The starting design is a nanobody of 121 residues, modelled against a CsbD family protein from Gammaproteobacteria.

Target sequence: MKLHQPQTHVSHTPLKHKKSWKDQVATAKFAWGLLTENELLKINGHHHKLAALIQQRYQISSEKAKKQVQYFFDNY

Starting nanobody: QVQLQESGGGLVQAGGSLRLSCAASGRISSMNRVGWYRQAPGKERELVATIILVEFEYYADSVRGRFTIARDNAKNTVYLQMNSLNPEDTAVYYCNALYYNLRTRRTSDYWGQGTQVTVSS

Folding the sequences together gives this model.
Amino acid sequence: MKLHQPQTHVSHTPLKHKKSWKDQVATAKFAWGLLTENELLKINGHHHKLAALIQQRYQISSEKAKKQVQYFFDNY
Amino acid sequence: QVQLQESGGGLVQAGGSLRLSCAASGRISSMNRVGWYRQAPGKERELVATIILVEFEYYADSVRGRFTIARDNAKNTVYLQMNSLNPEDTAVYYCNALYYNLRTRRTSDYWGQGTQVTVSS
Repeated sequence: MKLHQPQTHVSHTPLKHKKSWKDQVATAKFAWGLLTENELLKINGHHHKLAALIQQRYQISSEKAKKQVQYFFDNY
Repeated sequence: QVQLQESGGGLVQAGGSLRLSCAASGRISSMNRVGWYRQAPGKERELVATIILVEFEYYADSVRGRFTIARDNAKNTVYLQMNSLNPEDTAVYYCNALYYNLRTRRTSDYWGQGTQVTVSS
């Protein structure tokens, strides 16, 4: 049986239209007004880090934070 | 330019309810964030409730379970249903909507003039 490989949660796949995380930070800051620009820059596009920050700042469940993050990256 | 006008404030006894309305002159469905803030005398303006990214509701700890935010895109209106009011809820309540244009990267931040809510004991 072939061993399935562990998947890293860190993706560095470049955005096809030069849309980097730096380009999305403003949108994220305005969506999540309790987060600062400096905190968002440090996320560096990692979904799990953004979800953790949202969970902590907004005091919501990990599941709710992950849904918001997925929605953000799917639409913005 | 979007203009926001709050209504529904007033005087209410503790334990009572009020429903605030925020009518927008522009399309509220396009806003990245809509919400309600409040400011009591001598205090900083604080977030009460917001709808993030169209559908995700957030409430400050002090109002969670008592207040409900809703958006009616057909009526171009945002609501705040306030139940089980107590004197600490006394404040001017402000409607807020924020639009971020992904193409131009410009932000438009809209505020109403506020509506007074007074809760007597």

Residues are numbered sequentially along each chain, without an antibody numbering scheme. The binder's CDR3 lies along the target helix that carries D23, A26, T27 and F30, and R33 of its CDR1 hydrogen-bonds to the backbone of target F30. Its CDR2 covers a largely hydrophobic patch that includes target A31, W32, L34, Y58 and Y71.

Every structure here, and every gain, loss or tie, comes from computation rather than measurement. Each round makes replacements in the best design so far, called the incumbent.

## Round 1: position 56

Binder F56, in CDR2, rests against target K67, Q68 and Y71. Does F56W disrupt association with the target?

Yes, association is predicted to weaken, and the starting design stays. The variant has no reliable placement on the target. The larger indole ring may be hard to accommodate in this arrangement of the interface.

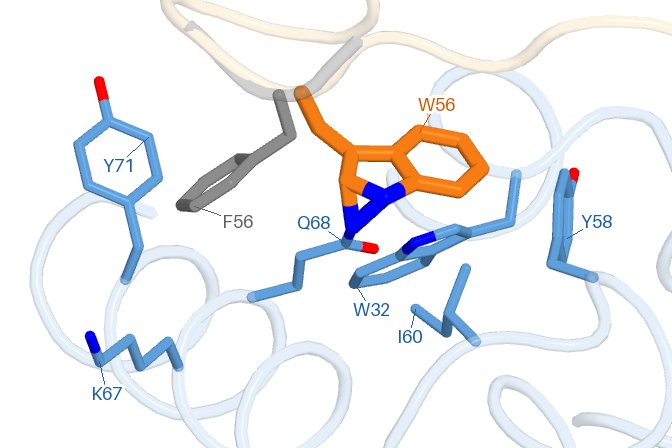
F56W beside target W32, K67, Q68 and Y71, with the old side chain gray, the new one orange and target residues blue. In every panel, a dashed line is a polar contact in that particular model; only those that persist from model to model count as bonds in the text.

## Round 2: position 98

Binder L98, in CDR3, lies against target F30. What does L98I do to binding?

Predicted binding is essentially unchanged, so the incumbent stays. I98 also touches F30. The two side chains match in size and hydrophobicity, and the ring seems indifferent to where they branch.

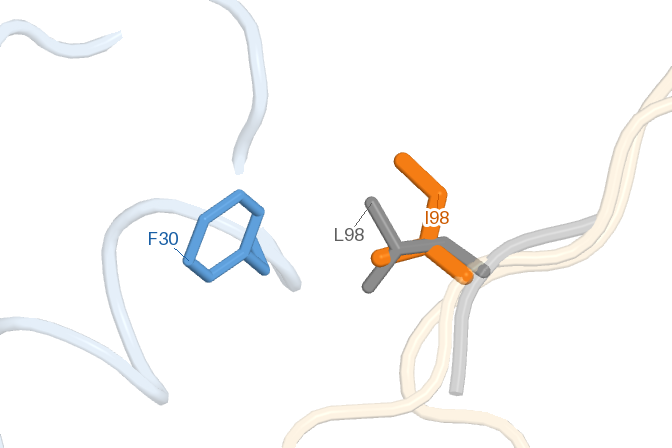
L98I beside target F30.

## Round 3: positions 58 and 105

Binder Y58, in CDR2, touches target L34 and Y58, while binder R105, in CDR3, forms a salt bridge with target D23. Does binding rise after Y58W and R105K together?

Yes, it is predicted to rise, and both replacements are carried forward. W58 lies against target Y58 and hydrogen-bonds to its backbone, while K105 has no lasting target contact. The indole's combination of a broad face and a hydrogen-bond donor may outweigh the lost salt bridge, but neither replacement is tested alone.

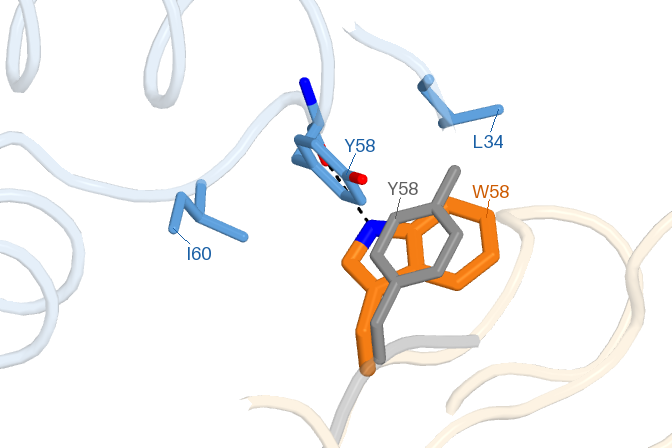
Y58W beside target L34, Y58 and I60.

## Round 4: position 98

Binder L98 still meets the ring of target F30. Would L98R disrupt binding?

Yes, modelled binding suffers, and leucine stays. No dependable bound arrangement emerges. Since isoleucine is tolerated, the likely problem is a long, charged side chain where F30 is better served by a compact hydrocarbon.

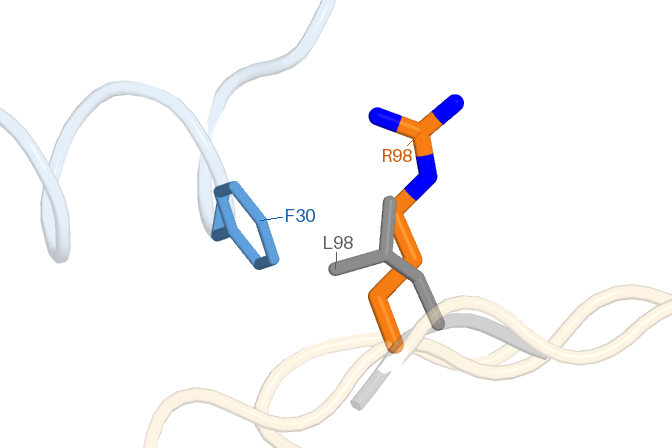
L98R beside target F30.

## Round 5: position 33

Binder R33, in CDR1, hydrogen-bonds to the backbone of target F30. Compared with the incumbent, does the R33F version bind better?

No, predicted binding declines, and arginine stays. The variant's position on the target is uncertain. Phenylalanine has no side-chain donor, so it presumably cannot replace arginine's link to the backbone.

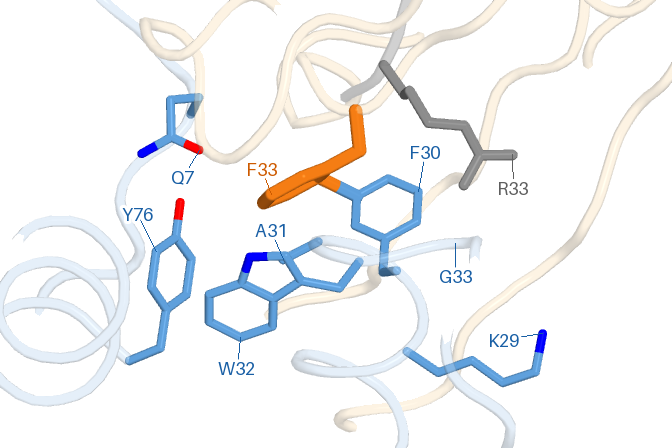
R33F beside target K29, F30, A31, W32 and G33.

## Round 6: positions 28 and 56

Binder I28, in CDR1, has no persistent target contact, and binder F56 touches target K67, Q68 and Y71. Do I28D and F56W together disrupt association?

No, association is predicted to strengthen, and both enter the incumbent. The binder shifts on the target. W56 meets target W32, Q68 and Y71, while D28 makes no lasting contact. Binder M31 now touches target F30 and Y76, and binder R33 leans on F30. Binder I52 gives up target W32 and Y58, and binder L53 leaves target A31.

F56W alone fares worse in round 1, so its value appears to depend on context. D28, the replacements from round 3, or both may favor an arrangement with room for the indole, but their shares cannot be separated.

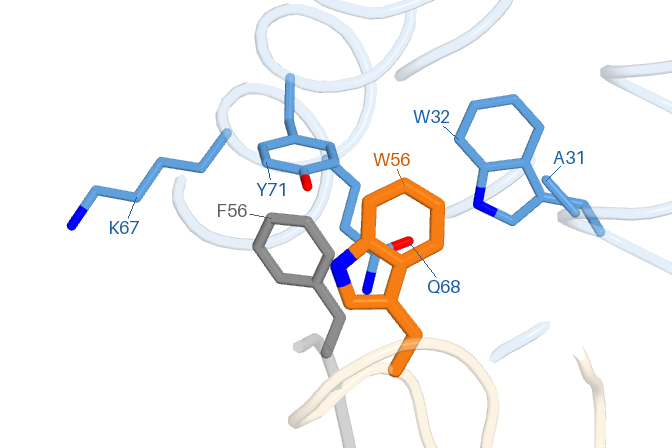
F56W beside target A31, W32, K67, Q68 and Y71.

## Round 7: positions 55 and 105

Binder E55, in CDR2, only grazes target K64, and binder K105 now hydrogen-bonds to the backbone of target D23. What do E55I and K105L together do to binding?

They sharply impair predicted binding, and neither is kept. The variant finds no convincing placement. Both swap a charged side chain for a hydrophobic one near a charged target residue, which probably suits these polar edges poorly. Either or both could be responsible.

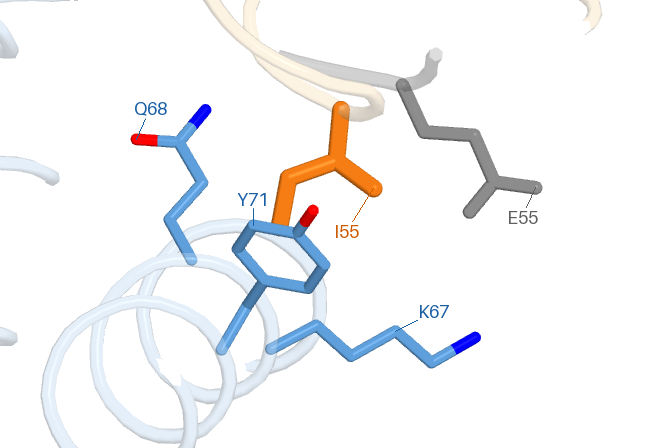
E55I beside target K67, Q68 and Y71.

## Round 8: position 52

Binder I52, in CDR2, now sits against target F30 and A31. Does binding rise after I52K?

No, it falls steeply in the prediction, and isoleucine stays. The complex cannot be modelled with confidence. Lysine would probably bury a charge against nonpolar side chains, with no acidic partner to compensate.

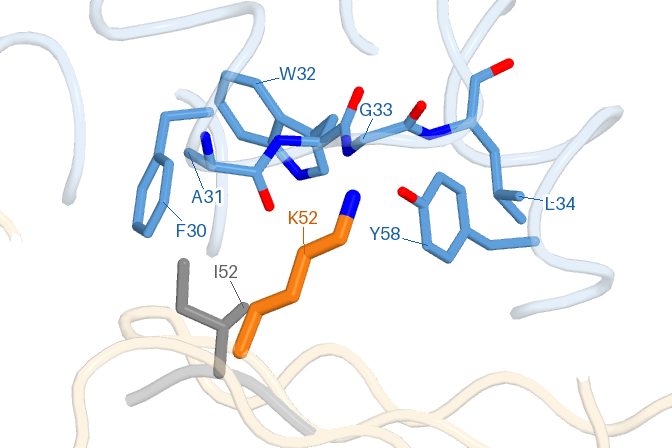
I52K, laid onto the earlier design's pose, beside target F30, A31, W32 and L34.

## Round 9: positions 56 and 98

Binder W56 touches target W32, Q68 and Y71, and binder L98 touches target F30. Would W56N with L98E disrupt binding?

Yes, predicted binding is severely disrupted, and the incumbent stands. No trustworthy bound structure results. Both replacements put polar groups where hydrophobic surface meets the target's aromatic rings. A penalty for E98 would agree with round 4, though this pair cannot apportion the loss.

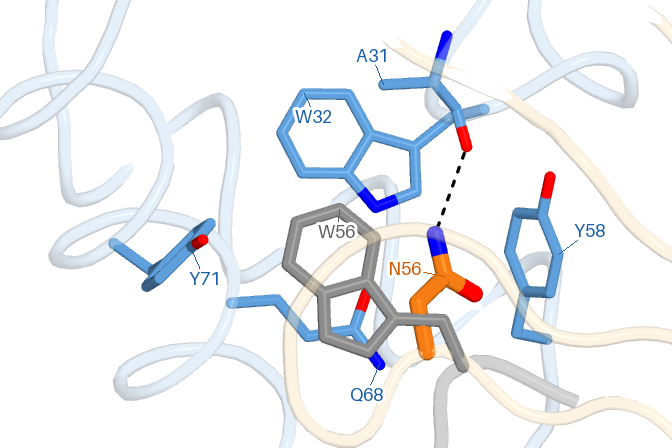
W56N beside target A31, W32, Y58, Q68 and Y71.

## Round 10: position 32

Binder N32, in CDR1, makes only glancing contact with target F30. Does the N32V version improve on the incumbent's binding?

No, predicted binding declines greatly, and asparagine stays. The variant has no well-defined placement. So slight a contact does not explain the loss. Valine, which branches close to the backbone, may distort the loop that presents binder M31 and R33.

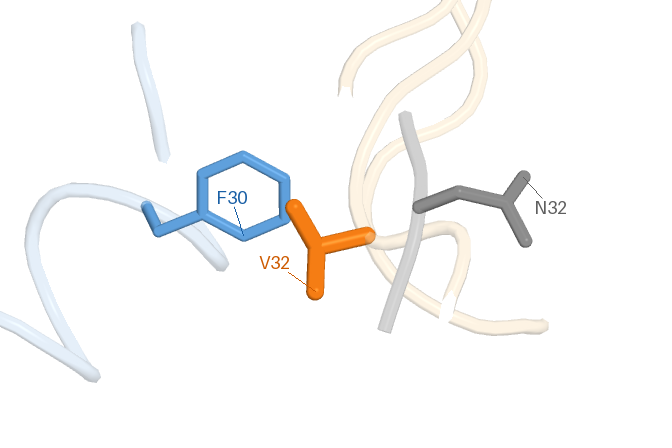
N32V, laid onto the earlier design's pose, beside target F30.

## Round 11: position 33

Binder R33 now both leans on target F30 and hydrogen-bonds to its backbone. Does R33Y disrupt association?

Yes, modelled association is much weaker, so arginine remains. The binder's placement becomes unreliable. Tyrosine can donate a hydrogen bond, yet it loses ground as phenylalanine does. This suggests that arginine's flexible reach or its charge matters too.

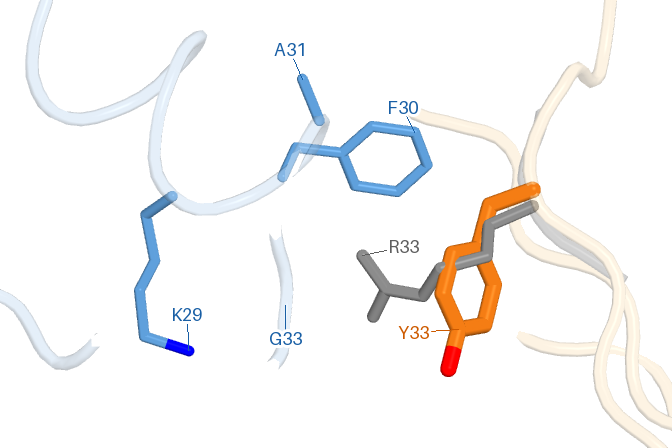
R33Y, laid onto the earlier design's pose, beside target K29, F30, A31 and G33.

## Round 12: position 56

Binder W56 lies among target W32, Q68 and Y71. What does W56L do to binding?

It impairs predicted binding, and tryptophan stays. L56 touches target W32, Y58 and Q68, but not Y71. Binder M31 gains target A31, while binder I52 loses target F30 and binder W58 loses target Y58. A hydrogen bond from binder framework residue D61 to target Q59 also disappears. Leucine seems too small to span W32 and Y71 as the indole does.

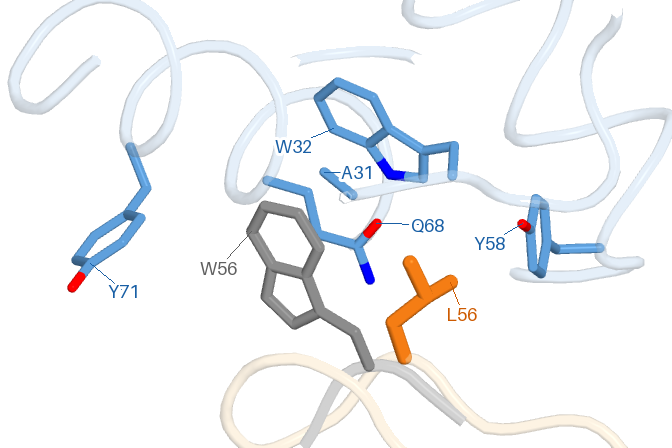
W56L beside target A31, W32, Y58, Q68 and Y71.

## Round 13: position 100

Binder Y100, in CDR3, covers target A26, T27 and F30, and hydrogen-bonds to both the side chain and backbone of T27. Does binding rise after Y100Q?

No, it is predicted to fall sharply, and tyrosine stays. Q100 still touches F30 and hydrogen-bonds to the backbone of A26, but it loses T27. Binder W56 gains target A31, while binder D61 loses its bond to target Q59. Glutamine's amide apparently cannot substitute for a ring that covers the helix and positions a hydroxyl at T27.

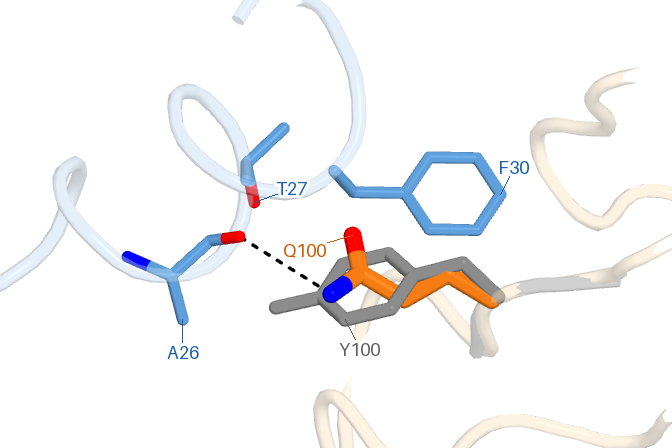
Y100Q, with the old binder laid onto the new pose, beside target A26, T27 and F30.

## Round 14: position 32

Binder N32 lightly brushes target F30. Would N32R disrupt binding?

No, predicted binding looks undisturbed, and with no clear gain the incumbent stays. R32 likewise only brushes F30. Elsewhere, binder E57 forms a salt bridge with target K64, without evident benefit. Set beside valine, arginine suggests that this position accepts length but prefers a polar side chain that does not branch near the backbone.

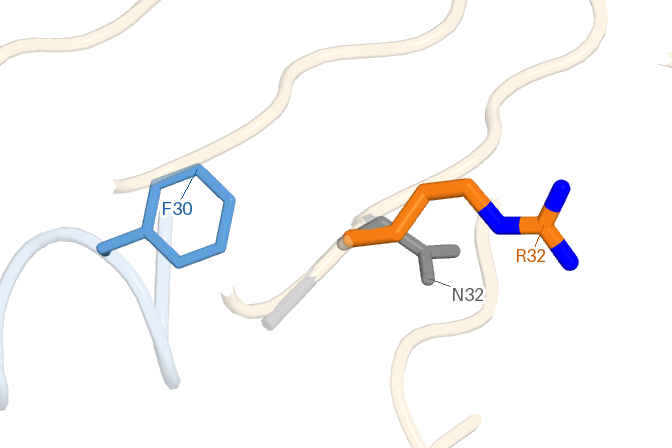
N32R beside target F30.

## Round 15: position 55

Binder E55 is only marginally in touch with target K64. Does the E55D version bind better than the incumbent?

Yes, predicted binding improves, and D55 is carried forward. It makes a backbone hydrogen bond with K64, although binder Y100 loses contact with target A26. Aspartate keeps the negative charge on a shorter side chain, which may let CDR2 settle closer to the target helix.

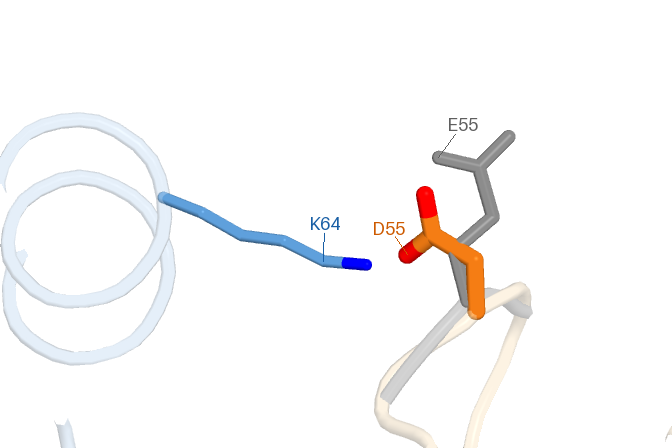
E55D beside target K64.

## Round 16: position 52

Binder I52 contacts target F30 and A31. Does I52V disrupt association?

No, predicted association is much stronger, and V52 joins the incumbent. Valine touches only A31, which binder W56 now reaches as well. Removing one carbon may relieve crowding and let the indole nestle in. Together with the lysine result, this points to a tight, nonpolar site.

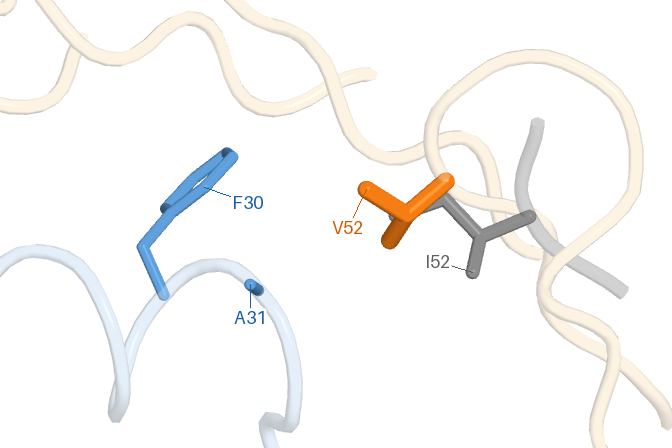
I52V beside target F30 and A31.

## What this target favors

The best design overall is the one from round 16, carrying I28D, I52V, E55D, F56W, Y58W and R105K. It is predicted to bind far better than the start, and its interface is modelled with confidence.

Final nanobody: QVQLQESGGGLVQAGGSLRLSCAASGRDSSMNRVGWYRQAPGKERELVATIVLVDWEWYADSVRGRFTIARDNAKNTVYLQMNSLNPEDTAVYYCNALYYNLRTKRTSDYWGQGTQVTVSS

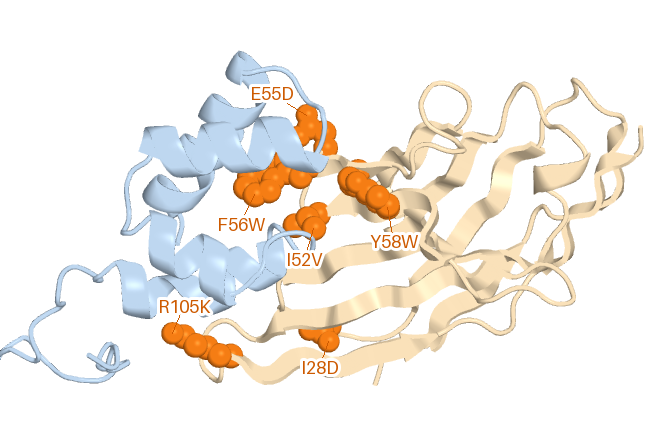
The final complex, with the target pale blue, the binder pale orange and side chains that differ from the start as orange spheres.

The predictions favor a binder that surrounds target F30, here with M31, R33, L98 and Y100. They prefer arginine at binder position 33 to reach the F30 backbone, leucine or isoleucine at 98, and tyrosine at 100 to cover the helix and hydrogen-bond to target T27.

In CDR2, they favor a small hydrophobic valine at 52 against target A31, beside a tryptophan at 56 that spans target A31, W32, Q68 and Y71. That tryptophan is favored only in the company of other replacements. Binder W58 meets target L34 and Y58, while binder L53 and L102 touch target Y71 and Y76, respectively.

At the edges, the favored design is polar, with binder D55 at target K64, binder D61 and R64 at target Q59, and binder K105 at the backbone of target D23. D28, W58 and K105 all arrive in pairs of replacements, so their individual worth is unresolved.

The predictions argue against charge at binder positions 52 and 98, aromatic rings at 33, valine at 32, glutamine at 100, a smaller side chain such as leucine in place of W56, and making 55 and 105 hydrophobic together.